The target is a RelE/ParE family toxin from a type II toxin-antitoxin system in Pseudomonadota: MSTVFSIQFTRRSLDDIQRIKQHIGEENPAAASRVAIQIVATCDRLEYLPERGRPGITPGTRELVSCWPYVIVYRITGSTVEILNIWHSSQDR

The starting design was a 74-residue helical minibinder: NSAAAAQTLRLYLQFFGVKDKEEFVRFVMRTDSLEEIRRRIVEIAGQLPEEKREDFLRYGLAFAERHERRRRAQ

Predicted starting complex, target first:
């Protein structure tokens, strides 16, 4: 009976994931793959209860912090969750 | 949504370095049989370096089950 949201990645979010994978991969290729897969898996869980993320800095966006130190920024439109970008929590937004 | 699932699968295949990933994405999206999808995942795993094989099987088979669940919910 619960609504299932579709998860869509923007070009920016895909580039962010690739950049994260490449950065980690310089020192630890196995860890890079696992982190990238973990980020995608975390986004997939938003298909249920996508409102659980905290309000984002930009109005209309939300943030998941459950994949520390990475913060996933997303937006809910209808039954779609759009993944906008991913950043490292040590960065100044 | 099938486009979102295909995008996610493409990322997964990219991270494991699977060759011909678009062919596999098309296969998964067109195939209604969970068993046939699982068989193809095992076949691809056999073509990967041994050190990647178990991880690929784990994530691939989990994706296939989630894909089937999403299809049944539509």
């Amino acid at each position: 009976m619960s609504t299932v949201f579709s998860i869509q990645f923007t070009r920016r979010s895909l580039d962010d994931i690739q950049r994260i994978k490449q950065h980690i991969g310089e020192e630890n290729p196995a860890a890079a793959s696992r982190v990238a897969i973990q980020i995608v898996a975390t986004c997939d869980r938003l298909e249920y209860l996508p409102e659980r993320g905290r309000p984002g800095i930009t109005p209309g966006t939300r943030e998941l912090v459950s994949c520390w130190p990475y913060v996933i920024v997303y937006r809910i439109t209808g039954s779609t969750v759009e993944i906008l970008n991913i950043w490292h929590s040590s960065q100044d937004r | 949504n099938s486009a979102a699932a295909a995008q996610t699968l493409r990322l997964y295949l990219q991270f494991f370095g699977v060759k011909d990933k678009e062919e596999f994405v098309r296969f998964v999206m067109r195939t209604d049989s969970l068993e046939e999808i699982r068989r193809r995942i095992v076949e691809i795993a056999g073509q990967l370096p041994e050190e990647k094989r178990e991880d690929f099987l784990r994530y691939g088979l989990a994706f296939a089950e989630r894909h089937e669940r999403r299809r049944r919910a539509q």

The site lay mainly along two target helices, one carrying L14, I17, Q18 and K21, the other running from A30 past I37 and V40 to D44 and E47. Beside them were a strand, S6 to F9, and V4 in a loop. Every structure and every verdict on binding here came from prediction, and none from measurement.

The first variant combined F15L, Q47K and F63W, and was predicted to boost binding greatly. The starting design had no reliable placement on the target, but now L15, in the binder's first helix, rested against target K21, A36 and I37. W63 in the fourth helix only grazed target D44, and K47 in the third made no lasting contact. Leucine plausibly fitted this largely nonpolar surface better than a rigid aromatic ring, though its contribution was not isolated. All three changes were kept, making this the best design so far.

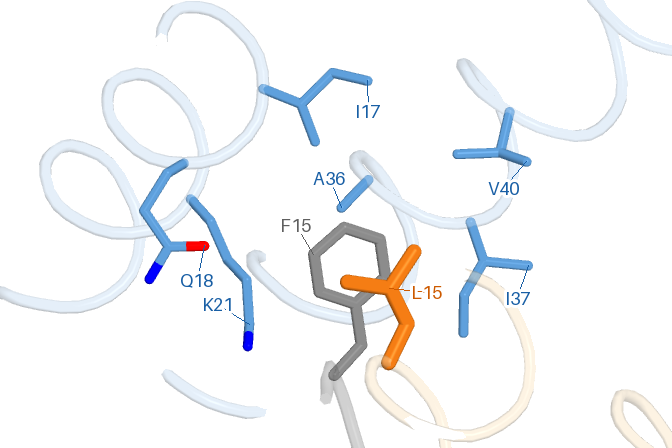
F15L beside target K21, A36 and I37, with the old side chain in gray, the new one in orange and target residues in blue. Each close-up shows one of several predicted models, with close polar atoms joined by dashes; some don't hold up in repeat predictions, and the text doesn't count them.

Q14G, K19E and K52Q came next, and the calculation disfavored them. Binder position 14 traded a light touch on target Q18 for one on K21, loop position 19 stayed out of contact, and Q52 brushed target S33. Binder R69 even gained a hydrogen bond to target Y48. These contacts did not explain the setback, although glycine may have loosened the first helix. The variant was dropped.

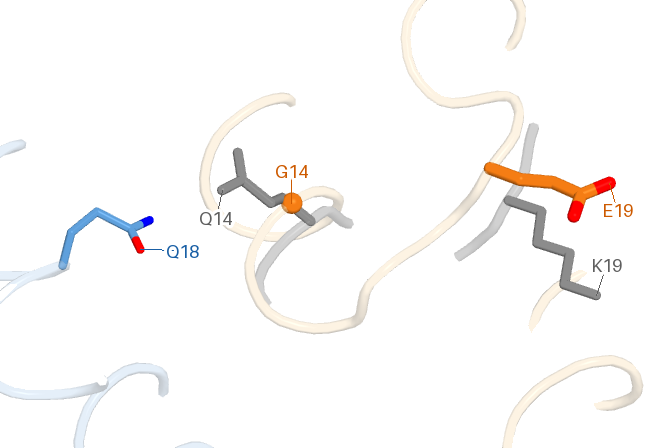
Q14G and K19E, shown with target Q18.

On its own, F16M was computed to be unfavorable. Methionine lay against target I37 just as phenylalanine had, but contacts shifted elsewhere. Binder T8 settled against target D44, and Y59 took over from Y12 in hydrogen bonding to it. Binder Q7 lost both its packing and its backbone hydrogen bond with target F9. In this setting, the flexible side chain may have let the first helix slip. F16 stayed.

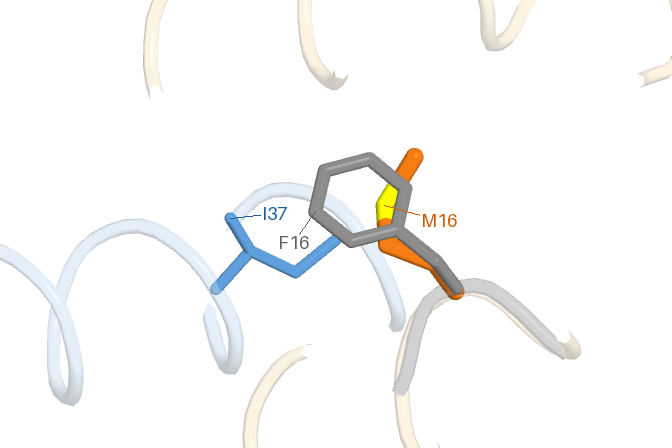
F16M next to target I37.

A variant with K21I, K47R and R66G was predicted to diminish binding. Binder positions 21 and 47 had no stable contact before or after. R66, however, had reached from the fourth helix to form salt bridges with target D44 and E47, and glycine erased them. The hydrogen bond from binder Y12 to D44 went too. Removing a positive charge from this acidic patch was the likeliest cause, and the changes were discarded.

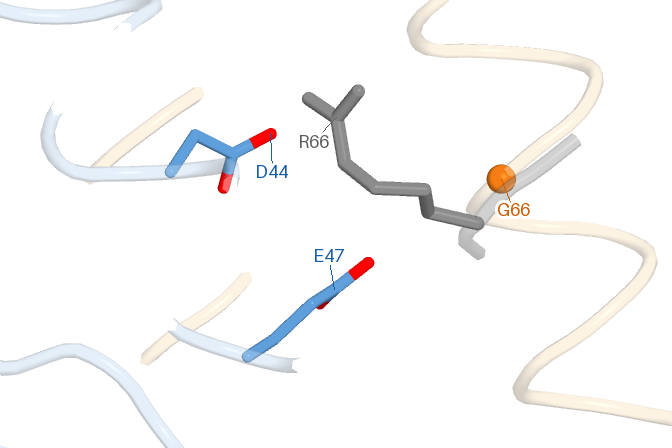
R66G with target D44 and E47.

The single change R66Y was strongly disfavored by the calculation. Where arginine had paired with target D44 and E47, tyrosine left the binder without a credible docked position. Tyrosine can donate a hydrogen bond but has no positive charge, suggesting that the two carboxylates needed a charged partner. Its stiff ring may also have been harder to accommodate. Arginine was retained.

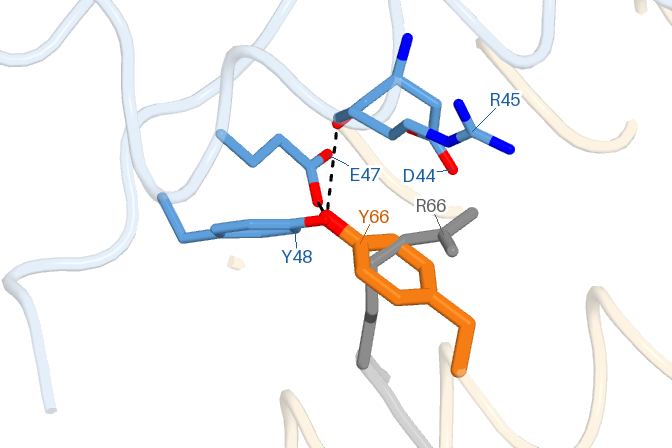
R66Y near target D44, R45, E47 and Y48.

Q14S made essentially no difference to predicted binding. The binder's glutamine had only skimmed target Q18, and serine made no consistent contact, so there was apparently little to lose. New interactions elsewhere, a salt bridge from binder D55 to target R34 and a hydrogen bond from binder R69 to target Y48, brought no net benefit. The best design so far stood.

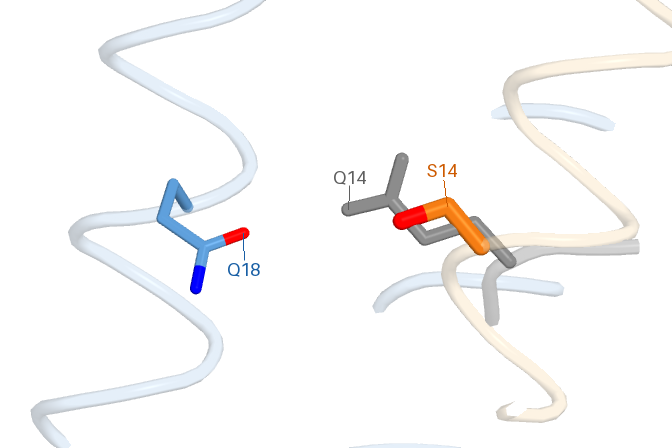
Q14S alongside target Q18.

Together, T8Y, L11Y and Y59Q were computed to be highly unfavorable, and the complex could no longer be modelled with confidence. Binder T8 had sat lightly against target I7, F9, V40 and D44, while L11 nestled among target F9, L14 and V40. Two tyrosines may have crowded that space. Meanwhile, Y59Q replaced a ring covering target I37 and A41 with a polar amide. Any of these could have been responsible, and none was kept.

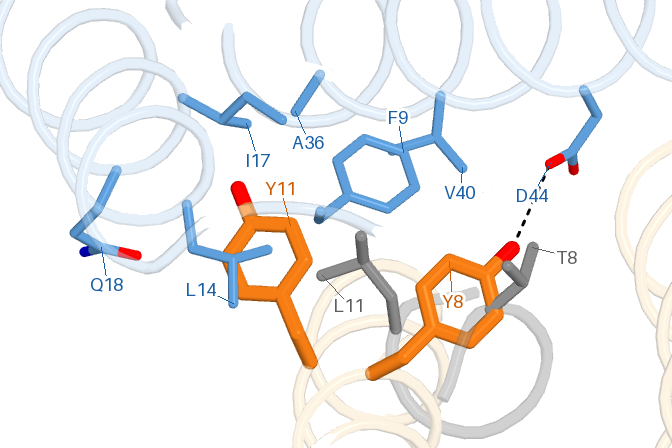
L11Y and T8Y among target F9, L14, V40 and D44.

The calculation heavily disfavored L15V, F16L and R70A, leaving no dependable model of the complex. Binder L15 had contacted target K21, A36 and I37, and F16 had also covered I37, so smaller side chains may have left gaps. Alanine could not reproduce R70's salt bridge to target E47 or its reach to target V4. With packing and charge altered at once, the cause could not be separated, and the set was rejected.

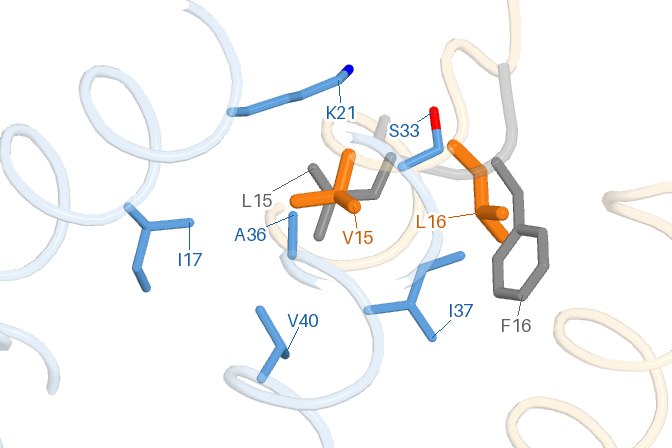
L15V and F16L facing target I17, K21, A36 and I37.

With F16H, R66F and A73E, predicted binding diminished sharply and the binder's placement became uncertain. Histidine brought polarity to the position that had faced target I37, and phenylalanine removed the charge paired with target D44 and E47. Binder A73 had made only a glancing contact with target S2. The result resembled that of R66Y, though position 66 was not tested alone here. Nothing was carried forward.

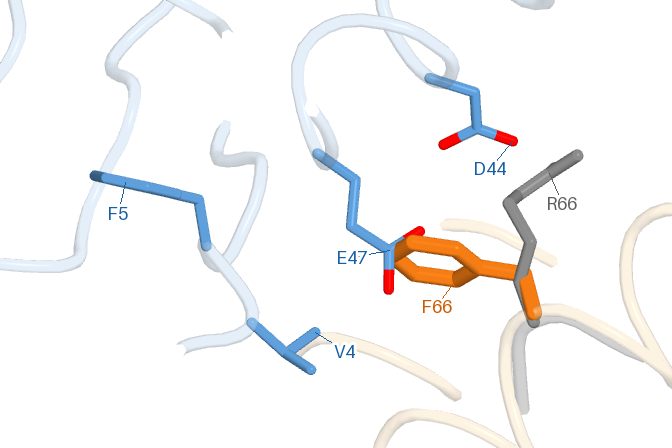
R66F laid onto the earlier design's pose, with target V4, F5, D44 and E47.

L11E, by itself, was computed to be very unfavorable. Leucine had filled the hydrophobic patch formed by target F9, L14 and V40, and with glutamate no convincing pose remained. Burying a carboxylate there would strip away its water without supplying a compensating charge, which probably explained the loss. L11 stayed.

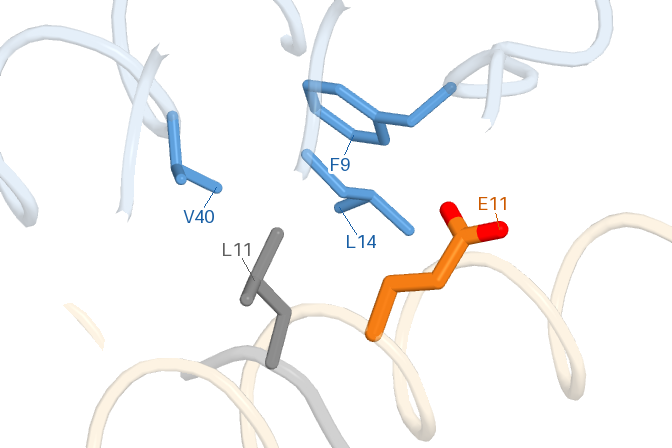
L11E against target F9, L14 and V40.

Combining L11M, Y12N and R66L was predicted to diminish binding severely, with no trustworthy complex to inspect. Methionine preserved the nonpolar character of binder position 11 but changed its shape. Asparagine was small and polar where Y12 had lain across target V40 and A41 and hydrogen bonded to D44. Leucine could not form R66's salt bridges. These other changes prevented a verdict on methionine, and all three were dropped.

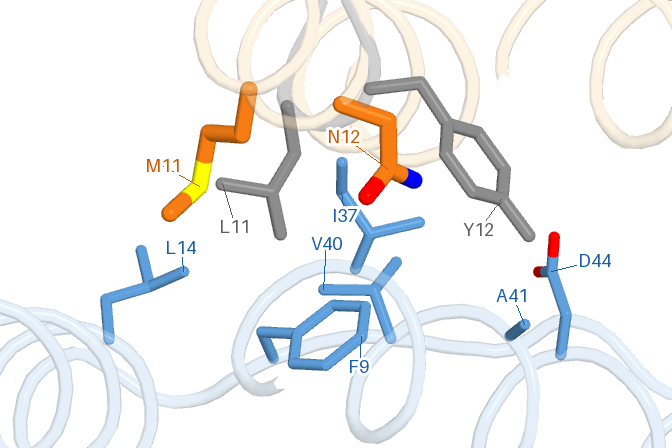
L11M and Y12N laid onto the earlier design's pose, with target F9, L14, V40, A41 and D44.

The calculation also strongly disfavored Y12H alone. Tyrosine's contacts with target V40, A41 and D44 gave way to an unresolved binding position. Histidine kept a ring and the capacity to hydrogen bond, but its greater polarity may have been a poor match for the nonpolar surface around V40. It was not adopted.

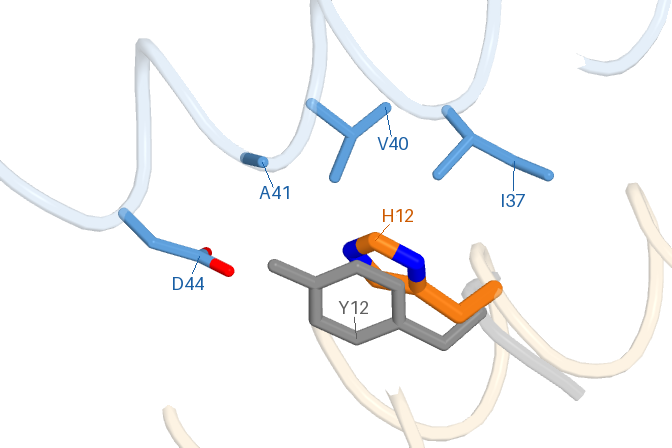
Y12H beside target I37, V40, A41 and D44.

A variant carrying Y12F, F16E and Y59F was computed to be deeply unfavorable and could not be placed reliably. The two phenylalanines kept their rings but lacked hydroxyls, including the one through which binder Y12 had bonded to target D44. Glutamate put a charge where F16 had covered target I37. That mismatch was a plausible culprit, though the missing hydroxyls could have contributed. The variant was set aside.

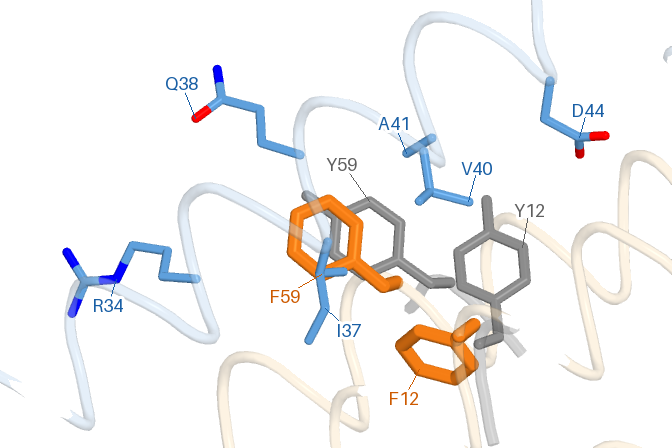
Y59F and Y12F with target I37, V40, A41 and D44.

N1S left predicted binding about the same. The binder's first residue, in a loop, made a backbone hydrogen bond to target S6 in both versions. A bond through the backbone presumably cared little about the side chain, and N1 remained.

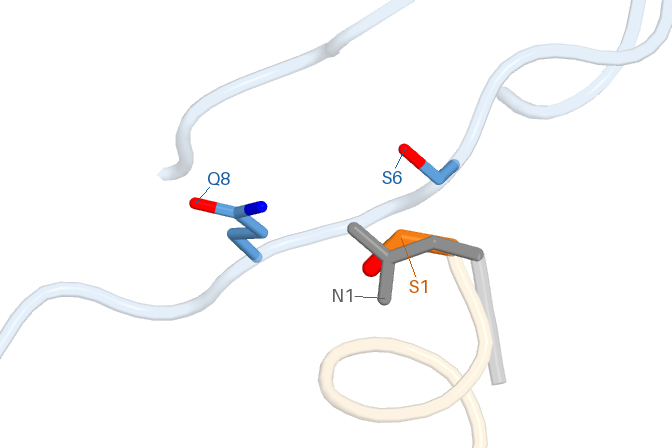
N1S near target S6 and Q8.

Y12V, F16M and K21I were then made together, and the calculation favored them. Binder V12 gave up tyrosine's contacts with target A41 and D44, including the hydrogen bond, and sat against I37 and V40. M16 reached target S33 as well as I37, while binder I21 stayed off the interface. Binder T8 gained packing against target I7, F9 and V40, although L15 lost its contact with I37 and R66 its packing against E47.

The hydrogen bond from position 12 was therefore dispensable here. Since F16M had been unfavorable alone, its effect may have depended on its neighbors, perhaps with the compact valine letting the helix settle differently. The three changes were carried forward as the best design so far.

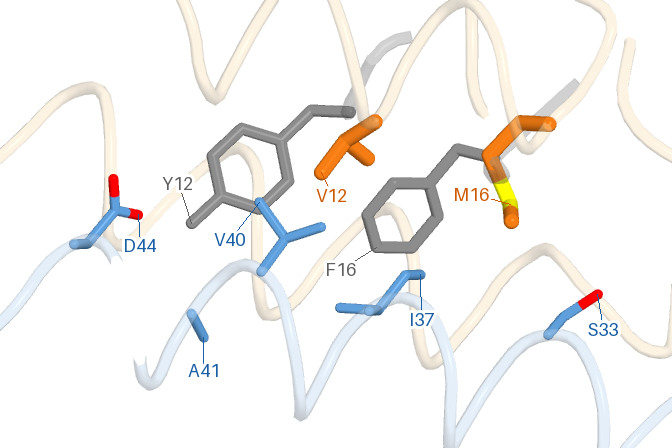
Y12V and F16M facing target S33, I37, V40, A41 and D44.

Q7V, L15Q and D55L were predicted to diminish binding by a wide margin. Binder position 7 went from grazing target I7 to resting on F9. L15 had lain against target I17 and K21, with a backbone hydrogen bond to the latter; Q15 still hydrogen bonded to K21 but packed against A36 instead. L55 touched target R34 and I37 but lost aspartate's salt bridge to R34. A polar group on nonpolar surface and a missing charge pair may have outweighed the new contacts. None was retained.

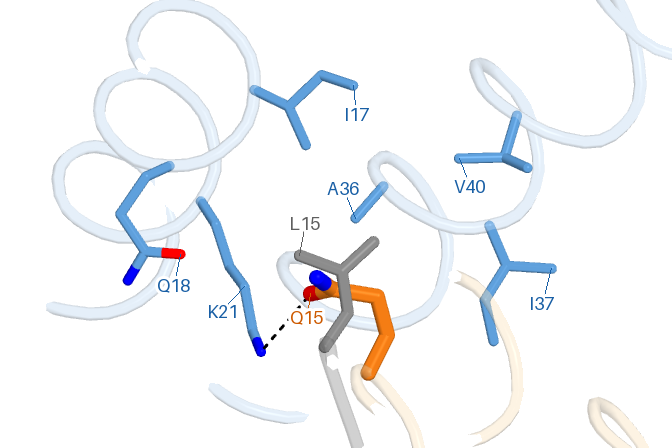
L15Q among target I17, K21, A36 and I37.

The lone change G60L was computed to be favorable. Neither residue at this position in the fourth helix made sustained contact with the target, and binder T8 actually lost its packing on target I7 and V40 and a hydrogen bond to D44. The contacts thus offered no explanation. Leucine suits a helix better than glycine and may have steadied the binder's fold. L60 joined the best design so far.

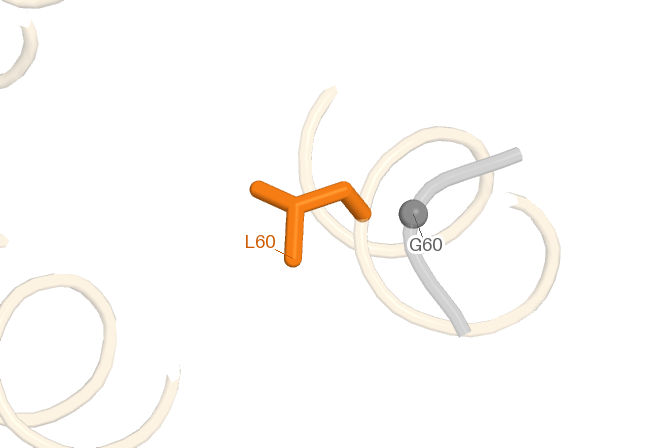
G60L, with no target residue close enough to be drawn.

Pairing Q14S with H67F was predicted to boost binding. Binder S14 just brushed target Q18, which glutamine had not consistently reached in this design, and position 67 stayed off the interface. Q14S had been neutral earlier, hinting that F67 helped through packing within the binder, but the surrounding sequence had since changed and the credit remained uncertain. Both changes were kept.

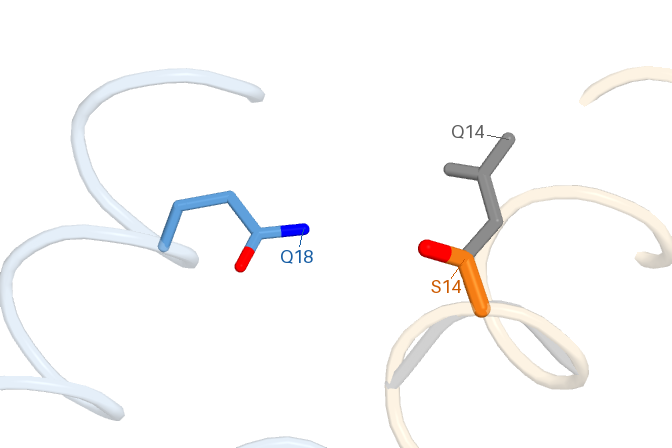
Q14S shown with target Q18.

L15T, Y59K and R66Y were strongly disfavored by the calculation, and the binder lost its well-defined placement. Threonine was shorter and more polar than the leucine spanning target I17, K21, A36 and I37. Lysine replaced a tyrosine that had covered target I37, V40 and A41 and hydrogen bonded to D44. R66Y again removed the salt bridges to target D44 and E47, a change already very costly alone. The variant was discarded.

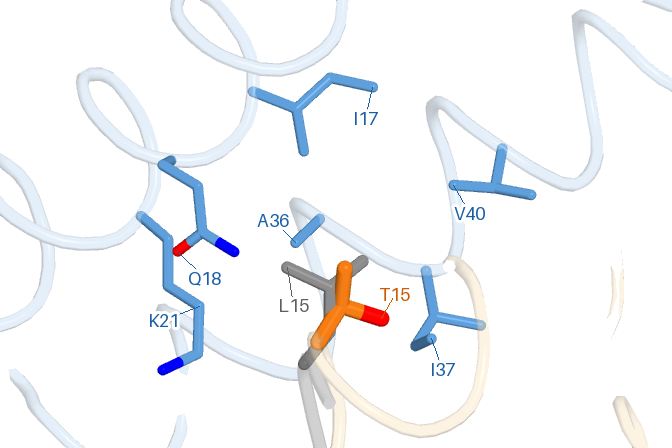
L15T laid onto the earlier design's pose, with target I17, K21, A36 and I37.

The best design overall was therefore the one completed by Q14S and H67F, which also carried Y12V, F15L, F16M, K21I, Q47K, G60L and F63W. It had a confidently modelled interface and was predicted to bind far better than the start.

Its sequence was: NSAAAAQTLRLVLSLMGVKDIEEFVRFVMRTDSLEEIRRRIVEIAGKLPEEKREDFLRYLLAWAERFERRRRAQ

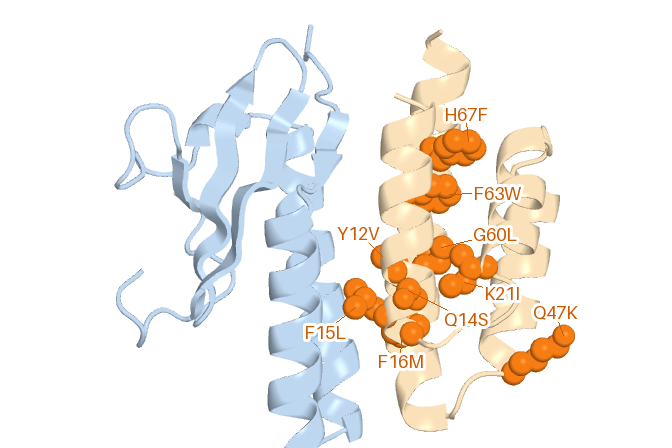
The whole final complex, with the target in pale blue, the binder in pale orange and side chains that differ from the start as orange spheres.

For this target, the predictions favored a nonpolar face on the binder's first helix: leucine at 11 against target F9, L14 and V40, leucine at 15 against I17, K21, A36 and I37, and valine at 12 with methionine at 16 around I37. Binder Q7 anchored one end through a hydrogen bond to the backbone of target F9. On the fourth helix, they favored Y59 lying across target I37, V40 and A41 with its hydroxyl at D44, R66 pairing with D44 and E47, and R70 pairing with E47. Binder E51 and D55 added contacts with target A30 and R34. Away from the interface, leucine at 60 was preferred to glycine.

The clearest things to avoid, each tested alone, were glutamate at 11, histidine at 12 and tyrosine in place of R66. Evidence from combined changes also argued against polar side chains at 15 and 16, and against giving up Y59. Overall, the calculation preferred well-fitted hydrophobic side chains over the target's nonpolar patch and positive charge at its acidic edge.